# Replacements in a minibinder against the Sigma D regulator

The target was the Sigma D regulator from Gammaproteobacteria.

Target sequence: MLENCKNAQERWGGVSQIIDRWLHSRQLLLVSFCHLSEKKEIADGDKEAEAGVRTLCQQLVDYISAGHFEIYDQLIQEGQAFGDAEGLQQAKSLYREIDATTDIAVDFNDKYQETDDLESLSKDLSELGVALETRFAAEDRMIDTLHTAHKNQLA

Starting binder sequence: EDAMDVALILFLRAFFREAELGTRSEETEEALDSFIKSLAERPGAIDERILREHWEKIKRGEIRSVREFAERLLASGGPKSERFRRLLERLARE

The predicted pose of the binder on its target:
Amino acid sequence: MLENCKNAQERWGGVSQIIDRWLHSRQLLLVSFCHLSEKKEIADGDKEAEAGVRTLCQQLVDYISAGHFEIYDQLIQEGQAFGDAEGLQQAKSLYREIDATTDIAVDFNDKYQETDDLESLSKDLSELGVALETRFAAEDRMIDTLHTAHKNQLA
Amino acid sequence: EDAMDVALILFLRAFFREAELGTRSEETEEALDSFIKSLAERPGAIDERILREHWEKIKRGEIRSVREFAERLLASGGPKSERFRRLLERLARE
């Protein structure tokens, strides 16, 4: 049974609001990522960089957790509600692409959430950035397939 | 390795997504303006004039996706970095 929504248009709009909040959290993550990427040299004891990487780690965990525990499930449920077998089949491949980037994000968070050793940060940010680009592209395709495409089918 | 090249792509993807959803934010645009200025100052980066021209086209809606941005940037000679070139080539196939 769908949530306490009254009709398909209300359900679709509710999922849109959830997605919008999630993508806002992605934007916050990206601003933090880009700010750290601009630092040319990180000296021992750079408290600004230490605070920035802590912020990035928290934002990363929040973003990935919301995707894993809420967003992907909402998209799958919508595809099921619309009887979108083709979209659901494509989502399987996209989920595998997303999942393939998770270890890199988790490893980054594990390394930096409690350490003050930022010697490898520039290299690790680059690796994380490539993983995030892959992840976000697959997530955007999943949204397009399982949510945006259904707007024209609202009855 | 320098993360700025991939950071540009991530920023642009966010900008295009917000524009597509009708939720463009001044915060994203301002952050991207600042980031592009910083990137253009890096030795061996993309030619500043080319980067600024493409960014203006993006803001005007003349370039509307990461794929289109990648195609145009590669046609203009592209970056010196082999990693960034490979990233753009992958994006151009989207």

All structures and binding outcomes here were computed, and none was measured.

## E1R and A3I

With E1R and A3I in the binder, predicted binding was far weaker, and the starting design remained the current lead. E1 had made a backbone hydrogen bond to target S122, while A3, in helix 1, had rested against target F33, L125 and S126. The mutant could not be placed reliably, leaving the cause unclear.

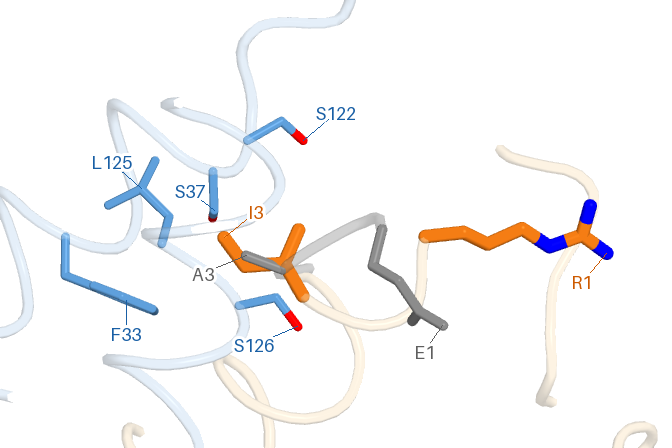
Binder A3I and E1R near target F33, S122, L125 and S126, with old side chains gray, new ones orange and target residues blue. The close-ups each come from a single predicted structure, whose polar contacts are dashed; the discussion ignores those that don't recur across predictions.

## A3I and F11S

Pairing A3I with F11S put the mutant far behind in the prediction, and both were dropped. Binder F11 had touched target V31 and C34, but no dependable complex emerged for comparison. A3I was common to this mutant and the previous one, hinting that branched isoleucine fitted poorly, though it was not tested alone.

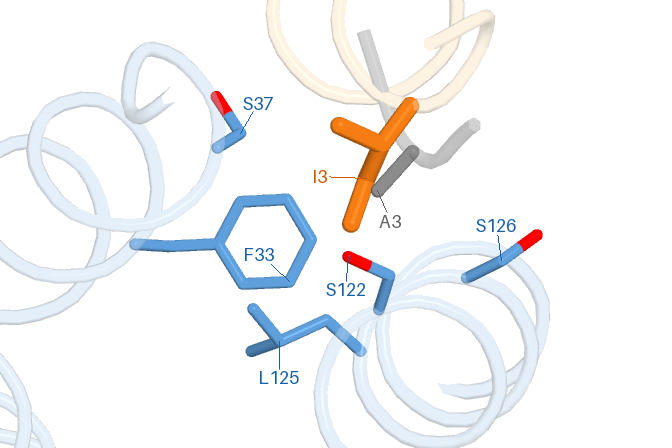
Binder A3I near target F33, L125 and S126.

## M4L and R17K

The modelled interaction got stronger with M4L and R17K, making this the current lead. Leucine kept methionine's contacts with target S37 and E38. Farther along helix 1, lysine retained the salt bridge to target D144, lost that to D140, and touched target L23 instead of I143. These shifts did not clearly explain the gain.

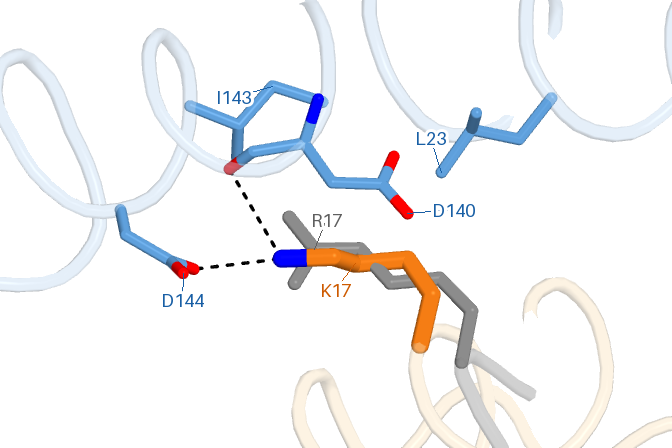
Binder R17K near target L23, D140, I143 and D144.

## A3P and L4S

A3P with L4S gave much weaker predicted binding and was discarded. Proline exchanged contact with target F33 for S37, serine only grazed target S37 and K40, and binder R83 lost its hydrogen bond to target S126. Removing leucine's nonpolar bulk may have loosened this end of helix 1.

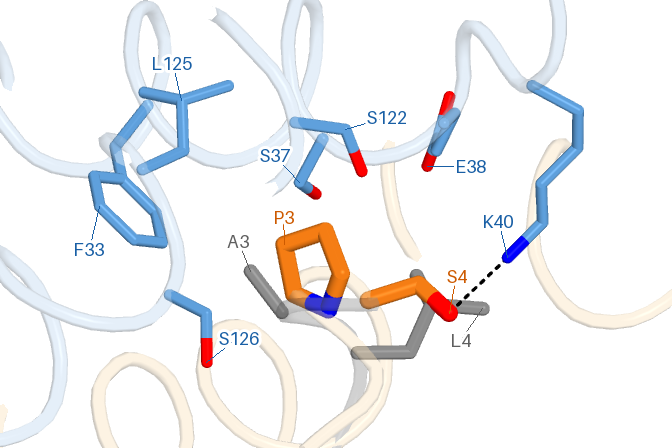
Binder A3P and L4S near target F33, S37, E38 and K40.

## A3P, E18D and T23I

The mutant carrying A3P, E18D and T23I came out ahead in the prediction and became the current lead. Binder E18 had lacked a steady partner, whereas the shorter D18 formed a salt bridge with target R26 and a hydrogen bond to Q27. In the following loop, isoleucine lay against target D20 and L23, where threonine had only brushed D20. Either could have contributed. P3, now against target S37 and S122, was tolerated, pointing toward L4S as the previous mutant's problem.

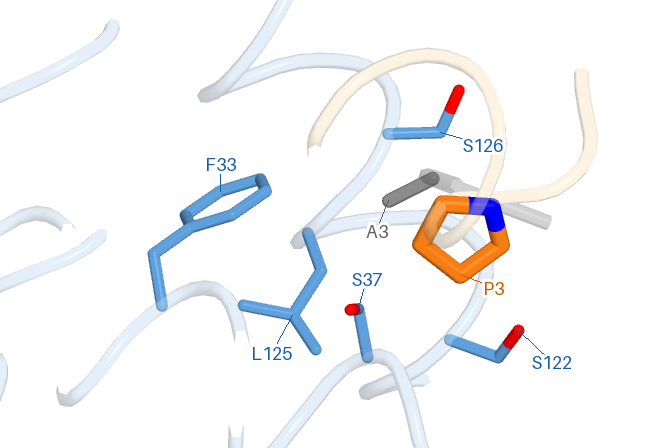
Binder A3P near target F33, S37 and S122.

## L4A and S25N

Predicted binding weakened with L4A and S25N, so neither was kept. Alanine touched target S37 in place of leucine's contact with E38, and the loop asparagine hydrogen-bonded to target H24. However, binder D18 lost its salt bridge, I23 left target L23, and T28 lost its hydrogen bond to target Q27. Those losses plausibly outweighed the new bond.

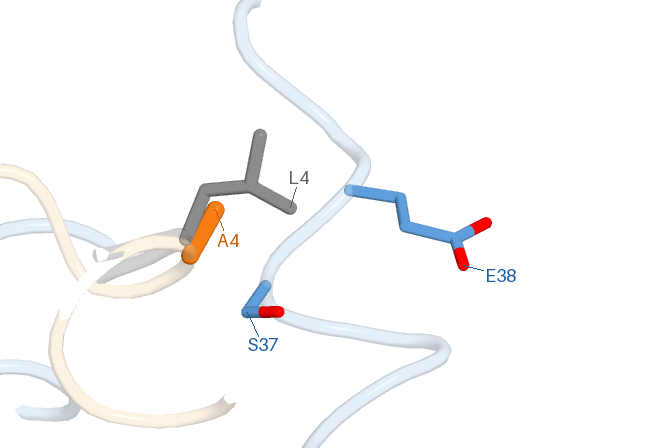
Binder L4A near target S37 and E38.

## A7Y and L10Y

A7Y and L10Y made the modelled interaction far weaker and were rejected. Binder A7 had sat against target F33 and C34, and L10 had nestled among target L30, F33, G129, L132, E133 and F136. Tyrosines may have overfilled this largely nonpolar patch, although no trustworthy arrangement was obtained to show it.

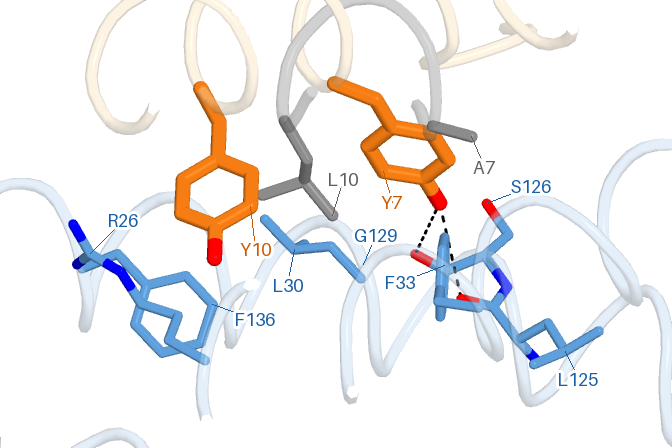
Binder A7Y and L10Y near target L30, F33, G129 and F136.

## A14T and K17A

Together, A14T and K17A strengthened predicted binding and entered the current lead. Threonine settled against target R26 and L30, which alanine had scarcely reached. K17A gave up the salt bridge to target D144, and binder R90 lost its own to target E133. Closer packing along helix 1 may have more than compensated, but neither replacement was isolated.

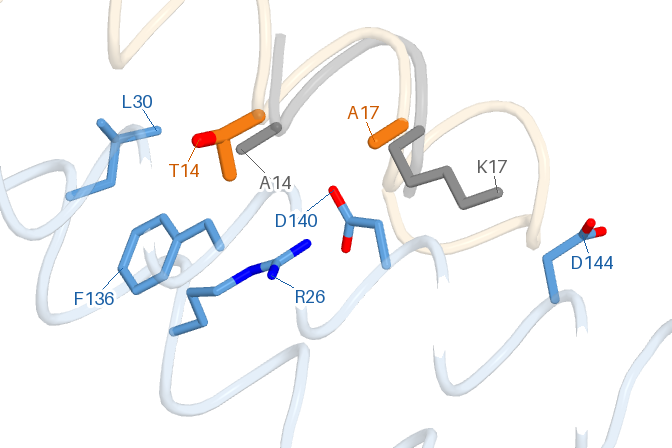
Binder A14T and K17A near target R26, L30, D140 and D144.

## V6L, F11E and R42Q

The V6L, F11E and R42Q mutant fell far behind in the prediction and was set aside. Leucine kept valine's contacts with target S126, G129 and V130, and loop position 42 stayed peripheral. E11 touched target C34 rather than L30, while binder T14 and D18 lost their packing and salt bridge, respectively, with target R26. A charge beside nonpolar surface was one possible cause.

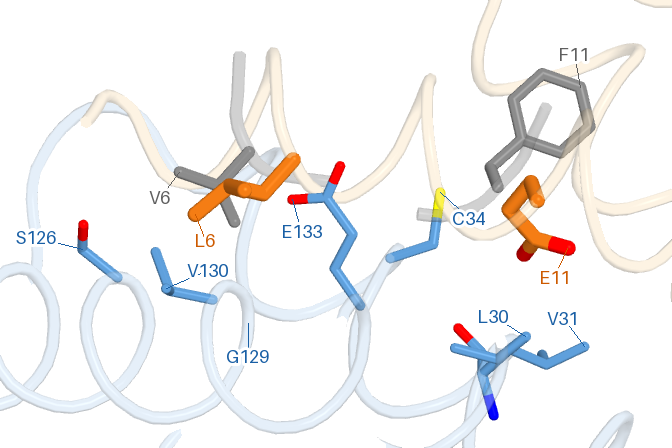
Binder V6L and F11E near target L30, C34, G129 and V130.

## A7E, I9L and I23L

Predicted binding was far weaker with A7E, I9L and I23L, and the current lead stood. The mutant had no reliable placement. Binder I9 had hardly met target E133, whereas I23 had covered target D20, L23 and H24. A larger, charged residue at position 7 may have been a poor match for target F33 and C34, but the leucines could not be cleared of blame.

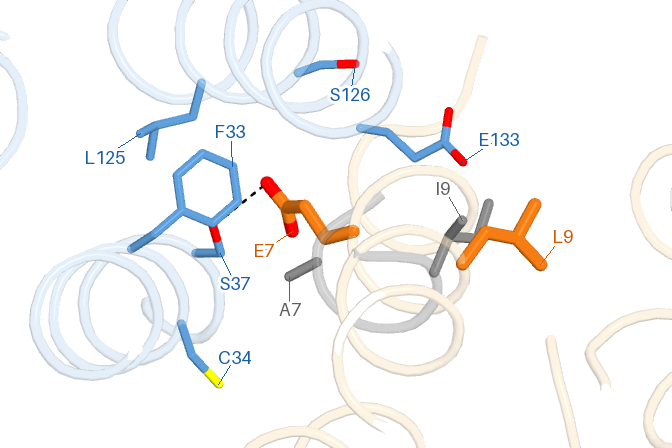
Binder A7E and I9L near target F33, C34 and E133.

## F11S, S34E and S38T

F11S, S34E and S38T left the modelled interaction essentially unchanged and were not adopted. S11 still touched target L30, suggesting that the aromatic ring was dispensable here. In helix 2, both replacements removed hydrogen bonds to target E38, though T38 stayed against it.

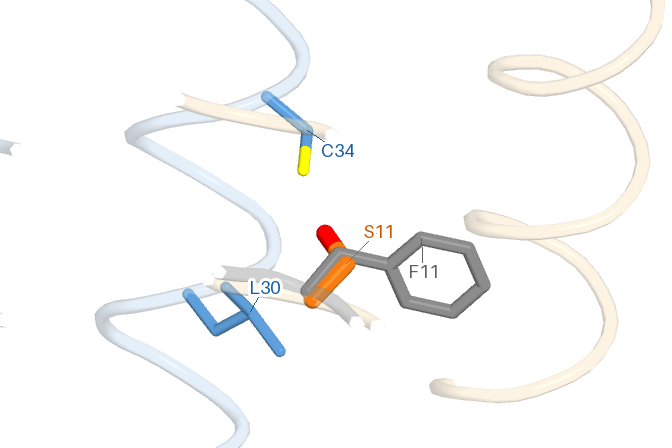
Binder F11S near target L30 and C34.

## P3M and R13K

With P3M and R13K, the mutant came out about level in the prediction, leaving the current lead in place. Methionine added target S37 and L125 to proline's contact with S122, while binder A7 lost target C34. Lysine preserved arginine's salt bridge to target E133, so either positive side chain appeared adequate.

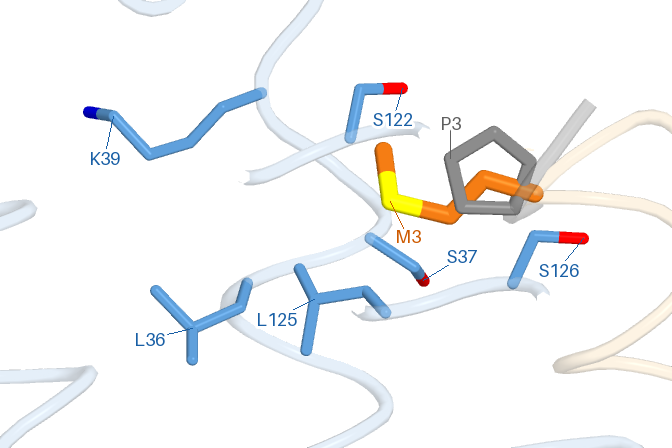
Binder P3M near target S37, S122 and L125.

## D2S, P3L and L4H

Predicted binding held about steady with D2S, P3L and L4H, and none was carried forward. Position 2 still only skimmed target S126. Leucine additionally reached target F33, S37 and L125, and histidine hydrogen-bonded to the backbone of target S37. Losing binder A7's contact with target C34 and binder S38's hydrogen bond to target E38 may have offset this.

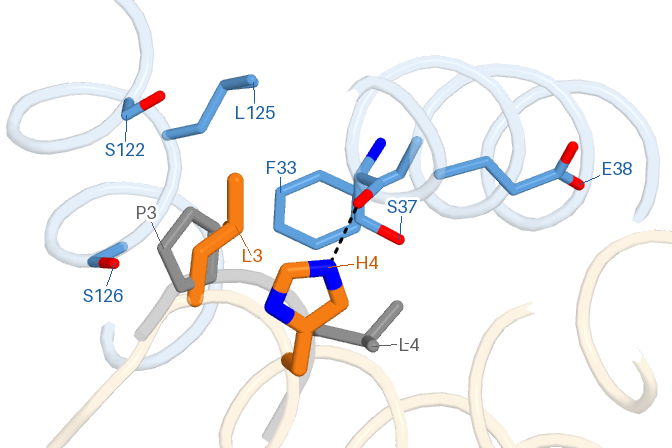
Binder P3L and L4H near target F33, S37, E38 and L125.

## F11Y, L21E and L32Y

The modelled interaction got much weaker with F11Y, L21E and L32Y, which were discarded. Y11 touched target L30 and C34, and E21 hydrogen-bonded to target T148, which leucine had only grazed. But Y32 lost leucine's hold on target C34, binder I23 left target H24, and binder T28 lost its hydrogen bond to target Q27. Helix 2 and the preceding loop may have been unseated.

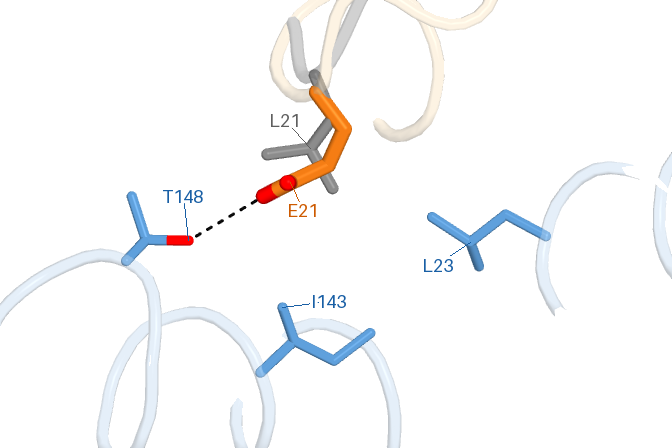
Binder L21E near target L23, I143 and T148.

## E1H, L4N and S34H

E1H, L4N and S34H came out far behind in the prediction and were not kept. H1 preserved the backbone hydrogen bond to target S126, N4 gained one to the backbone of target S37, and H34 lost serine's hydrogen bond to target E38. That loss had been tolerated in the S34E mutant, so the contacts did not explain so large a drop.

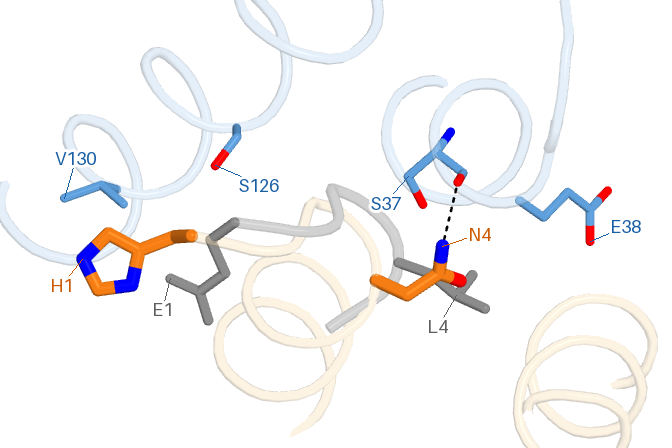
Binder E1H and L4N near target S37, E38 and S126.

## The final design

The best design carried A3P, M4L, A14T, R17A (by way of lysine), E18D and T23I. Its interface was modelled with confidence, and its predicted binding was far stronger than at the start.

Final sequence: EDPLDVALILFLRTFFADAELGIRSEETEEALDSFIKSLAERPGAIDERILREHWEKIKRGEIRSVREFAERLLASGGPKSERFRRLLERLARE

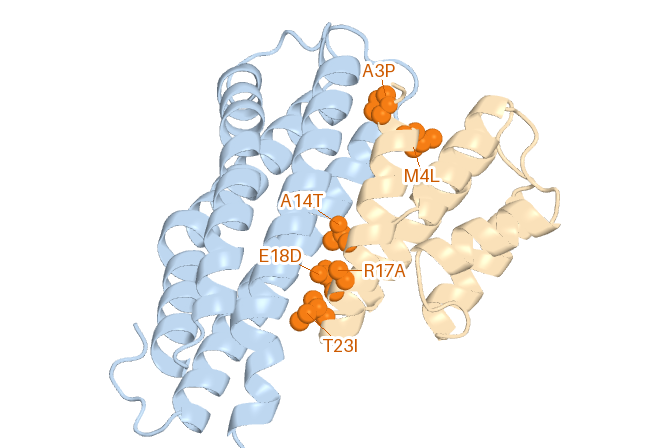
The final complex, with the target pale blue, the binder pale orange and side chains differing from the start as orange spheres.

## What this target wants from a binder

The predictions favored a compact nonpolar core on binder helix 1: V6 against target G129 and V130, small A7 against target F33 and C34, and L10 among target L30, F33, L132 and F136. Around it, they favored a positive residue at 13 for target E133, threonine at 14 against target R26 and L30, and aspartate at 18 for target R26 and Q27. Nonpolar I23 extended the interface to target L23 and H24. On helix 2, T28 hydrogen-bonded to target Q27, while nonpolar L32 and F35 covered target C34.

Binder position 3 accepted proline, methionine or leucine, position 11 accepted serine in one setting, and position 17 needed no charge. The predictions disfavored mutants with isoleucine at 3; serine, alanine or asparagine at 4; bulk or charge at 7; tyrosine at 10 or 32; or glutamate at 11. Because replacements always came in combination, each individual preference remained an inference.